# Reading a minibinder's interface with a mycobacterial methyltransferase

Our target today is a putative SAM-dependent methyltransferase from the Mycobacteriaceae. The site we are looking at is made mostly of loops, with some help from helices and strands.

Here is the target: MTHRIDWDDAYRGQQTPPWSIGAPQPEYAAIIDTEGAVAGEVLDAGCGHAELALALAARGHTVVGVDLSPTAVAAAAAAAEDRGLANATFVAADISTLTGYDGRFGTIFDSGLLHALPDELRDGYLRSMYRAAAPGARFYILAFGTGAFGEHDGPGPTQFTEEQLREEVSRYWQVDGIRPAQLHAALPEGRAQMPGFLVTARKA

And here is our starting minibinder, 79 residues long: MTLLDLFWERLKESGAETSEELVAVWREFEAEAKRRFAEGDQSEAFKGLTPNEFLLDLVEVRNEVPIMLFIQAWREAAQ

This is the structural model for those sequences.
Amino acid sequence: MTHRIDWDDAYRGQQTPPWSIGAPQPEYAAIIDTEGAVAGEVLDAGCGHAELALALAARGHTVVGVDLSPTAVAAAAAAAEDRGLANATFVAADISTLTGYDGRFGTIFDSGLLHALPDELRDGYLRSMYRAAAPGARFYILAFGTGAFGEHDGPGPTQFTEEQLREEVSRYWQVDGIRPAQLHAALPEGRAQMPGFLVTARKA
Amino acid sequence: MTLLDLFWERLKESGAETSEELVAVWREFEAEAKRRFAEGDQSEAFKGLTPNEFLLDLVEVRNEVPIMLFIQAWREAAQ
């Protein structure tokens, strides 16, 4: 018997997306506290509410956060000002065709962007990040894996296999590793975790 | 009005109450949205969008469907 659902009551009334957990994803929180893991200027790609970019700036890194949403960028900039973080800058732009940052960033974080993009834009995004990266730059990606939403077979964010991630990322980047990881979601009823991958890559 | 707002209107109009019905509404919506964009629709949800902006708006709607299914399944398990 299929369960009957009032979708407006259950989901549209929710104030924030589940993956907007009010802090950096735990995998990224661990990376930014690891000595040597973040070098040079940092790009937060698809920064959204910018909790990662703000956390990096609070640790003394020079950070640029990029998101398509002017509203998200304005909120992030206001939060940086309120916290006295002059080392964080936020830009509203289409990250999949980003220009003007050639060779600038020693570290790039994908903040939920690769798996959310239209399939047609993923290659251009990865190339744009490579162009924006300094020689030797590190690129961290945290993306949904197969089974992230249970046995759902249909529309939604891309659920990658490790092989697909390696194939797509390695077109431009040297992949140092891909390992299983958990993406966190916050609901009023508690925290949930979804299977995914952490990709570590480098511009050699 | 965004493409996402339009989807919510369609979902309400459909009376969909099951996961299967939600996915069906999405599939019909996707086909309609692509057709209207290709035809140069000037209504508020489509007006002025570049091809890339349209794709990004459409996948934002697409990405809500598994989120809705996930939240429903998780809440049922977490009771």

Every structure and binding outcome here is a computed prediction, with nothing measured at the bench. We compare each mutant with the running best, which at first is this starting design.

## E to Q at position 17, V to E at position 65

We begin by removing a charge from a binder loop and adding one to helix 3. The starting design cannot be placed reliably on the target, so we don't know what E17 and V65 touch. The predicted verdict is a loss, and we keep the start. The mutant's placement is also uncertain, leaving no contacts to explain the result.

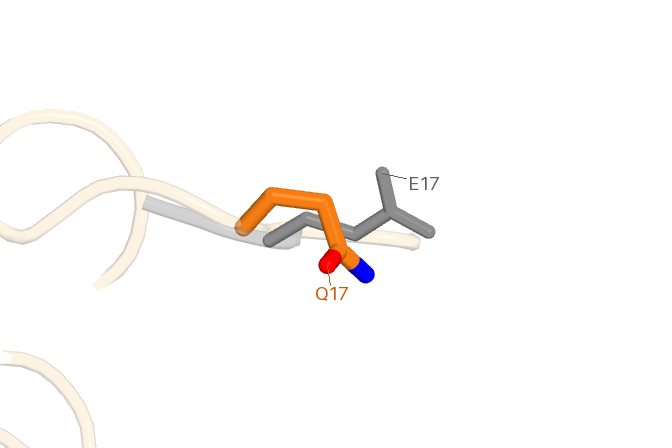
E to Q at position 17, with the old binder laid onto the new pose, the old side chain gray and the new orange; target residues, blue in close-ups, are too distant to appear. Each close-up shows one of several predicted models, with close polar atoms joined by dashes; the text counts only contacts that most of the models share.

## I to W at position 71

Next, a large aromatic ring replaces an isoleucine in helix 3 whose contacts are likewise unknown. This variant shows far better predicted binding and becomes the running best. We now have a credible pose, with W71 resting against the target's P18. Perhaps the longer side chain reaches a surface that isoleucine cannot.

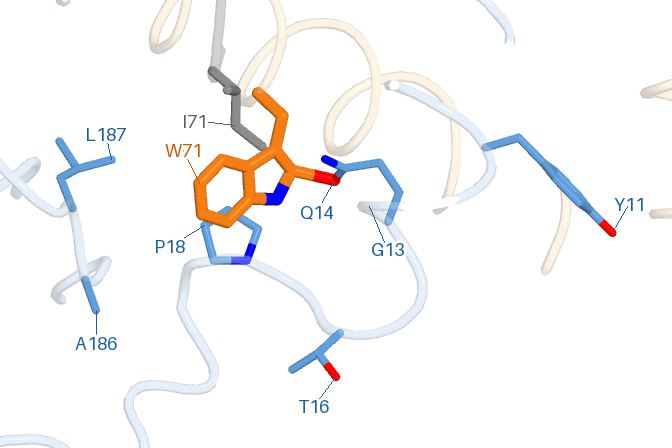
I to W at position 71, with target residues including Q14, P18, A186 and L187.

## V to A at position 59

The binder's V59, in helix 3, sits against the target's P118. If we trim it to alanine, the running best is predicted to be outperformed, so A59 is carried forward. Alanine still touches P118. Elsewhere, binder M68 meets target A10, and binder R75 forms a salt bridge with target E189. The smaller side chain may let the helix settle more snugly.

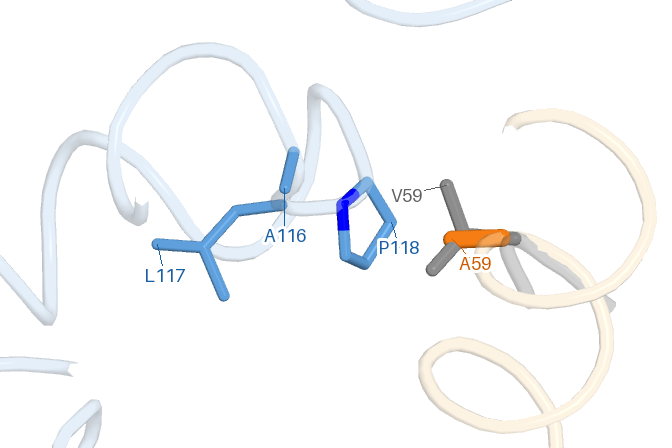
V to A at position 59, beside target A116, L117 and P118.

## W to I at position 26

Over in helix 2, W26 lies against the target's P155, and we try isoleucine. The computed verdict is a large loss, so tryptophan stays. Isoleucine still reaches P155, and binder W8 even gains a hydrogen bond to target Q14. Proline rings stack well on aromatic faces, which is plausibly what isoleucine fails to supply.

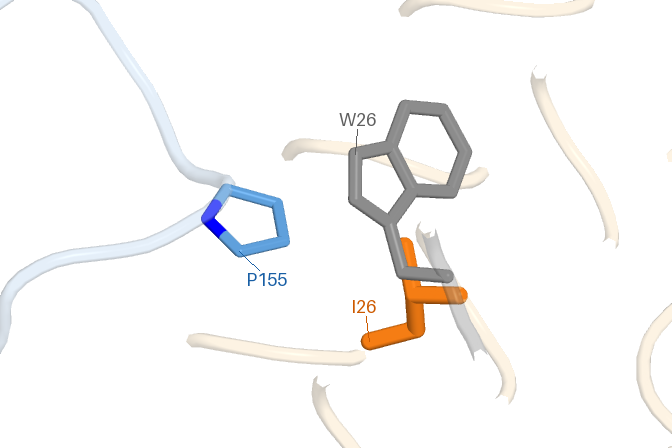
W to I at position 26, beside target P155.

## A to D at position 59

Now aspartate replaces the alanine that touches target P118. The variant shows far poorer predicted binding, and we keep A59. No dependable pose emerges. The likely trouble is a carboxylate pressed against a nonpolar ring, where it would give up water and get little in return.

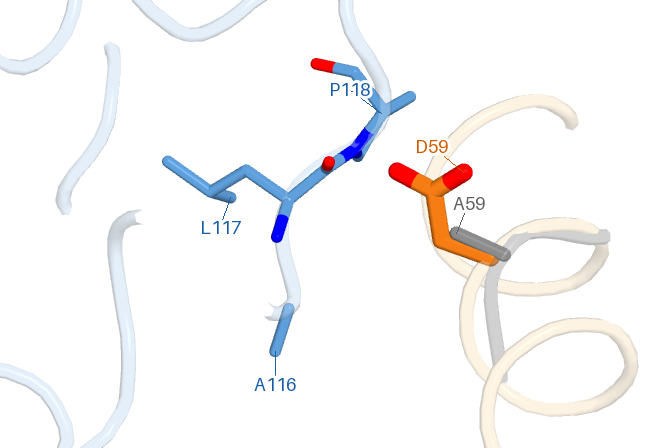
A to D at position 59, laid onto the earlier pose beside target A116, L117 and P118.

## W to V at position 26

Let's return to W26, on target P155. If valine goes in, the running best is expected to remain the better binder, so we leave it unchanged. Valine keeps the P155 contact, and binder R62 gains a backbone hydrogen bond with target G156. The missing ring may again be the cost, though valine suffers less than isoleucine, so size alone cannot explain it.

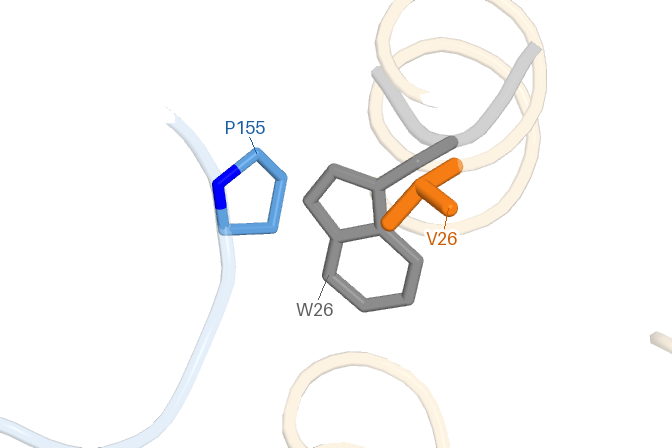
W to V at position 26, beside target P155.

## N to E at position 52

Early in helix 3, N52 just grazes the target's D94, T97 and L121. For glutamate here, the predicted verdict is a large loss, and N52 stays. The mutant has no trustworthy placement. We can suspect that a longer, negative side chain sits badly near the target's acidic D94.

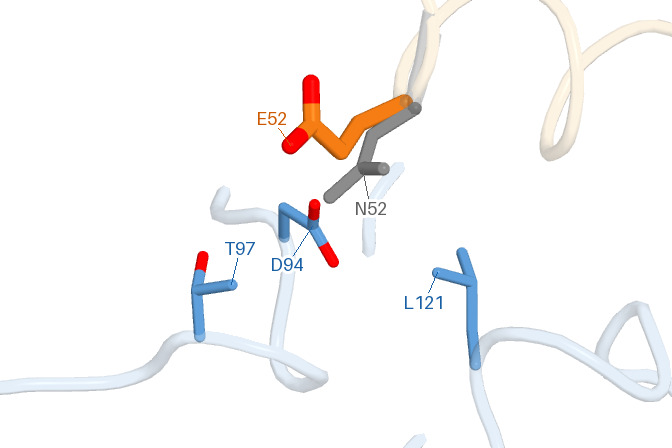
N to E at position 52, laid onto the earlier pose beside target D94, T97 and L121.

## A to L at position 16

The binder's A16 lies in a loop and makes a backbone hydrogen bond to target W7. The leucine variant shows much weaker modelled binding, so we retain alanine. The pose becomes uncertain. Leucine has the same backbone atoms to offer, so its bulk may be what keeps the loop from approaching.

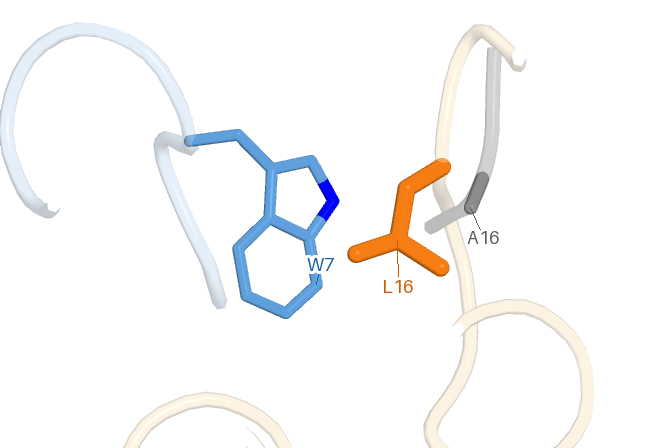
A to L at position 16, laid onto the earlier pose beside target W7.

## V to F at position 65, P to V at position 66

Here two neighbours in helix 3 change together. V65 touches target P155, while P66 touches target F149, G156 and P157. If both mutations go ahead, the running best is predicted to bind far better than the mutant, so we take neither. We get no reliable pose. Extra bulk could crowd this target loop, but we cannot tell which mutation is responsible.

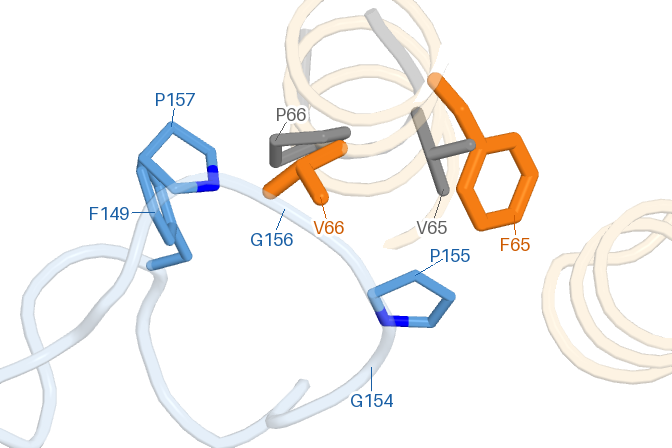
V to F at position 65 and P to V at position 66, laid onto the earlier pose near target F149 and G154 through P157.

## R to K at position 62

R62, in helix 3, hydrogen bonds to the target backbone at A116, L117 and G156, and leans on P155 and G156. Lysine preserves its positive charge. The computed verdict is a large loss, and arginine stays. The mutant cannot be placed with confidence. Lysine's single amine probably cannot bridge two stretches of backbone as arginine's broad guanidinium group does.

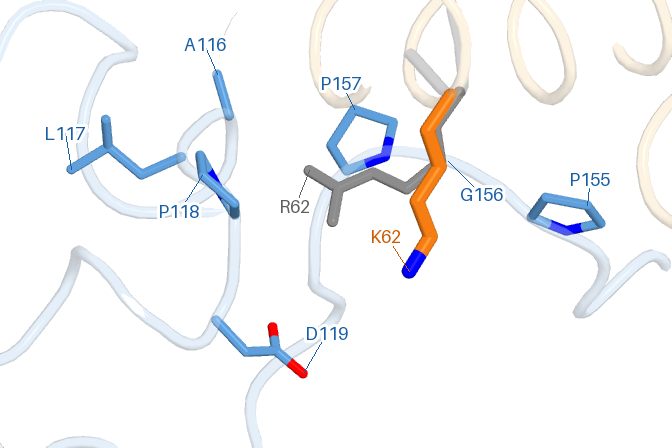
R to K at position 62, laid onto the earlier pose near target A116 through D119 and P155 through P157.

## R to H at position 62, N to V at position 63

This mutant replaces that same arginine along with N63, which hydrogen bonds to the backbone of target A116 and touches P157. It shows far poorer predicted binding, and both mutations are dropped. Its pose is doubtful. Histidine is shorter than arginine and valine's side chain cannot hydrogen bond, so lost links to the target backbone are a likely cause, though we cannot divide the blame.

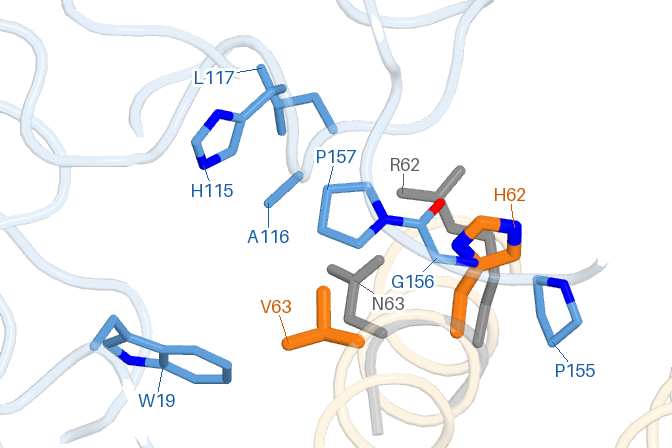
R to H at position 62 and N to V at position 63, with target residues including A116, L117, G156 and P157.

## W to M at position 26

What about flexible methionine where W26 meets target P155? If we make that swap, the running best is expected to be the better binder by a wide margin, so W26 remains. This time no clear pose survives. Taken with isoleucine and valine, this suggests that being hydrophobic is not enough here.

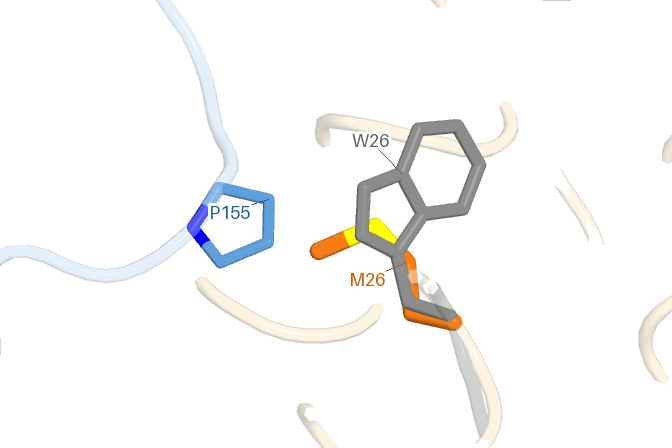
W to M at position 26, laid onto the earlier pose beside target P155.

## L to F at position 22

Also in helix 2, L22 rests on the target's W7, and we try phenylalanine. The predicted verdict is roughly neutral, and the running best keeps leucine. F22 touches W7 too, while binder M68 loses its contact with target A10. Either hydrophobic side chain seems able to do this job.

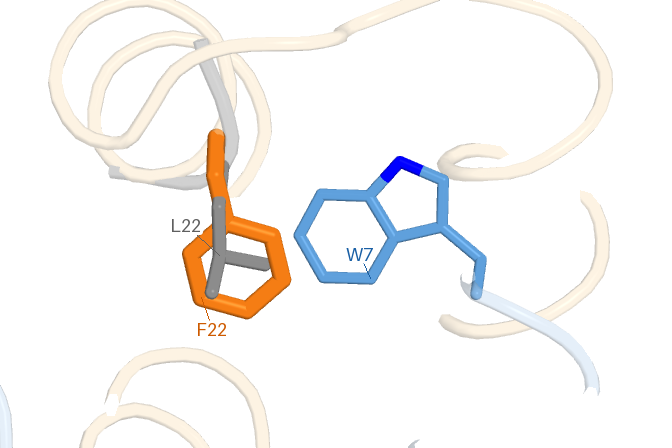
L to F at position 22, beside target W7.

## N to L at position 52

Back at N52, with its light touch on target D94, T97 and L121, we try a nonpolar residue of similar size. The leucine variant shows far poorer computed binding and is set aside. It has no secure pose. Since glutamate also fails, charge cannot be the whole story. Asparagine's compact amide may matter, but its faint contacts don't explain so large an effect.

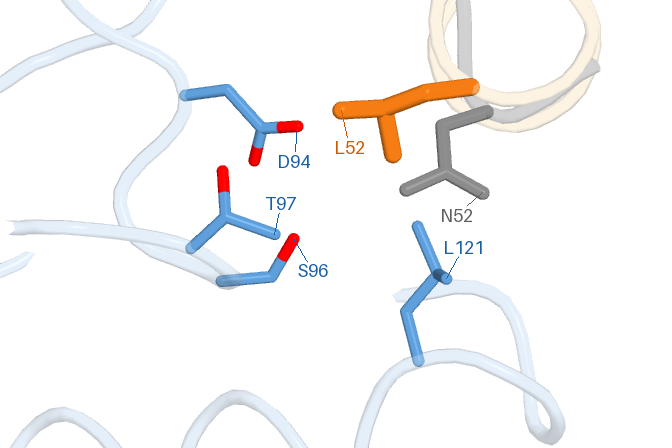
N to L at position 52, laid onto the earlier pose beside target D94, S96, T97 and L121.

## W to R at position 71

In the current running best, W71 lies against target P188. If arginine takes its place, predicted binding is about matched, so we stay with tryptophan. R71 touches target G13 and P188 and forms a salt bridge with D9. Binder K12 also pairs with target D8, and binder P66 meets target H152, but binder F70 leaves target F149. These gains and losses may cancel out.

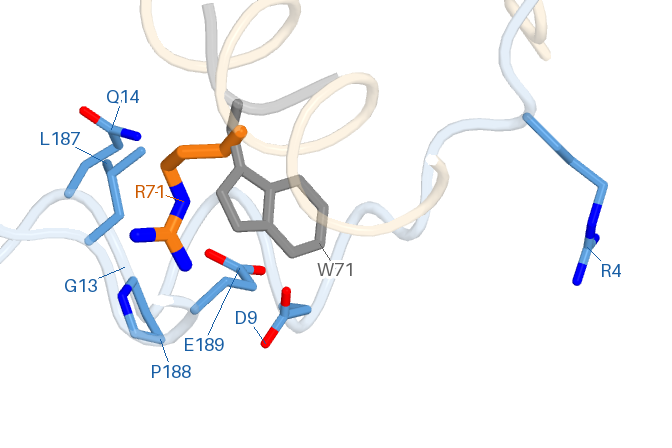
W to R at position 71, with target residues including D9, G13 and P188.

## W to L at position 8, P to G at position 66

Now two side chains shrink. W8, in helix 1, touches target W7, A10 and Y11, and P66 sits against target F149, G156 and P157. The predicted verdict is a large gain, and both mutations join the running best.

L8 keeps only Y11, and G66 merely brushes target F149, H152, P155 and G156. Elsewhere, binder T18 and R62 gain backbone hydrogen bonds to target W7 and G156 respectively, and binder E64 meets Y11. Binder M68 and R75 lose their packing against target A10 and E189. Less bulk, or removing proline from a helix, may let the binder seat better, but neither mutation is tested alone.

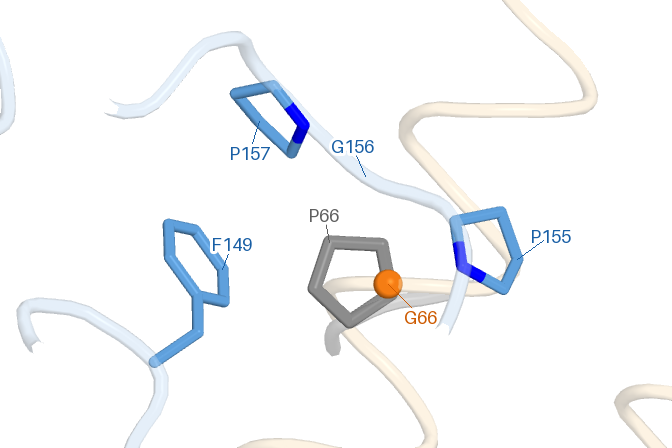
P to G at position 66, beside target F149, P155, G156 and P157.

## W to K at position 26, F to M at position 70

Here we replace two aromatic residues: W26, on target P155, and F70 in helix 3, on target F149 and M194. The variant shows far poorer predicted binding, and neither mutation is kept.

The binder shifts. K26 forms a salt bridge with target E189, and M70 adds target P18 and W19 to the old partners. Meanwhile, binder L8 leaves target Y11, T18 loses its bond to target W7, and R62 comes off target P155. Losing the ring at 26 would fit the earlier results, though methionine may contribute.

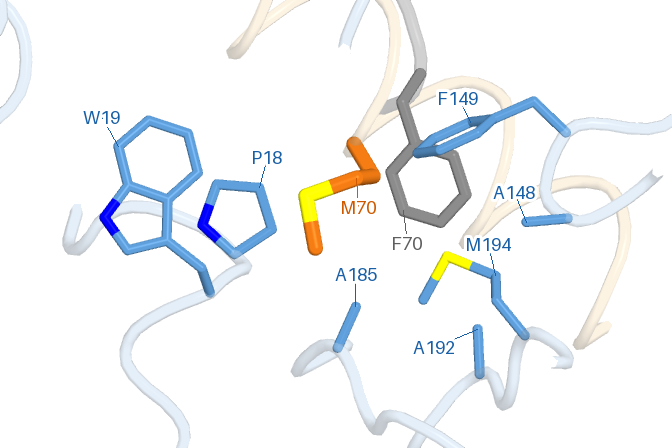
F to M at position 70, with target residues including P18, W19, F149 and M194.

## What this target wants from a binder

The best design overall carries L8, A59, G66 and W71. It is predicted to bind far better than the start, with a confidently modelled interface.

Here is its sequence: MTLLDLFLERLKESGAETSEELVAVWREFEAEAKRRFAEGDQSEAFKGLTPNEFLLDLAEVRNEVGIMLFWQAWREAAQ

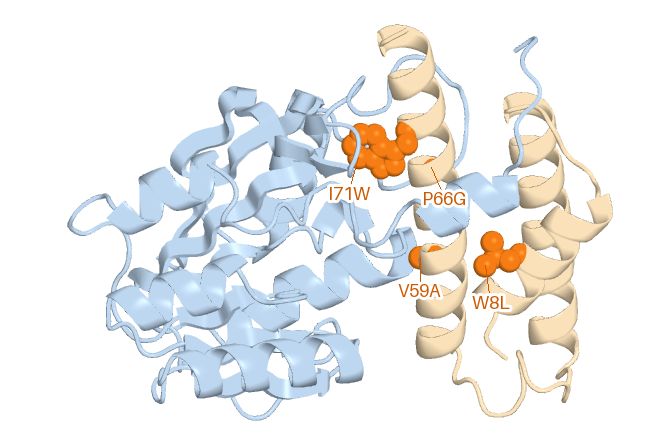
The whole final complex, with the target pale blue, the binder pale orange and side chains that differ from the start as orange spheres.

So what should you take home? The predictions favor an interface carried mainly by helix 3. At its centre they favor arginine at 62, which bonds to the target backbone and pairs with target D119, with N63 bonding alongside. They favor small, nonpolar alanine at 59 against target P118, and asparagine at 52. Position 71 appears to need reach: tryptophan ends up on target P18 and A185 through L187, and arginine does about as well where it is tried. Nearby, binder F70 covers target F149 and M194.

From helix 2, the predictions favor tryptophan at 26 against target P155, and accept leucine or phenylalanine at 22 against target W7. They favor leucine at 8 and glycine at 66 as a pair.

They argue against aliphatic replacements at 26, aspartate at 59, lysine at 62, glutamate or leucine at 52, leucine at 16, and the bulkier combination of F65 and V66. In these models, keeping a residue's charge or hydrophobicity is often not enough, and its shape seems to matter too.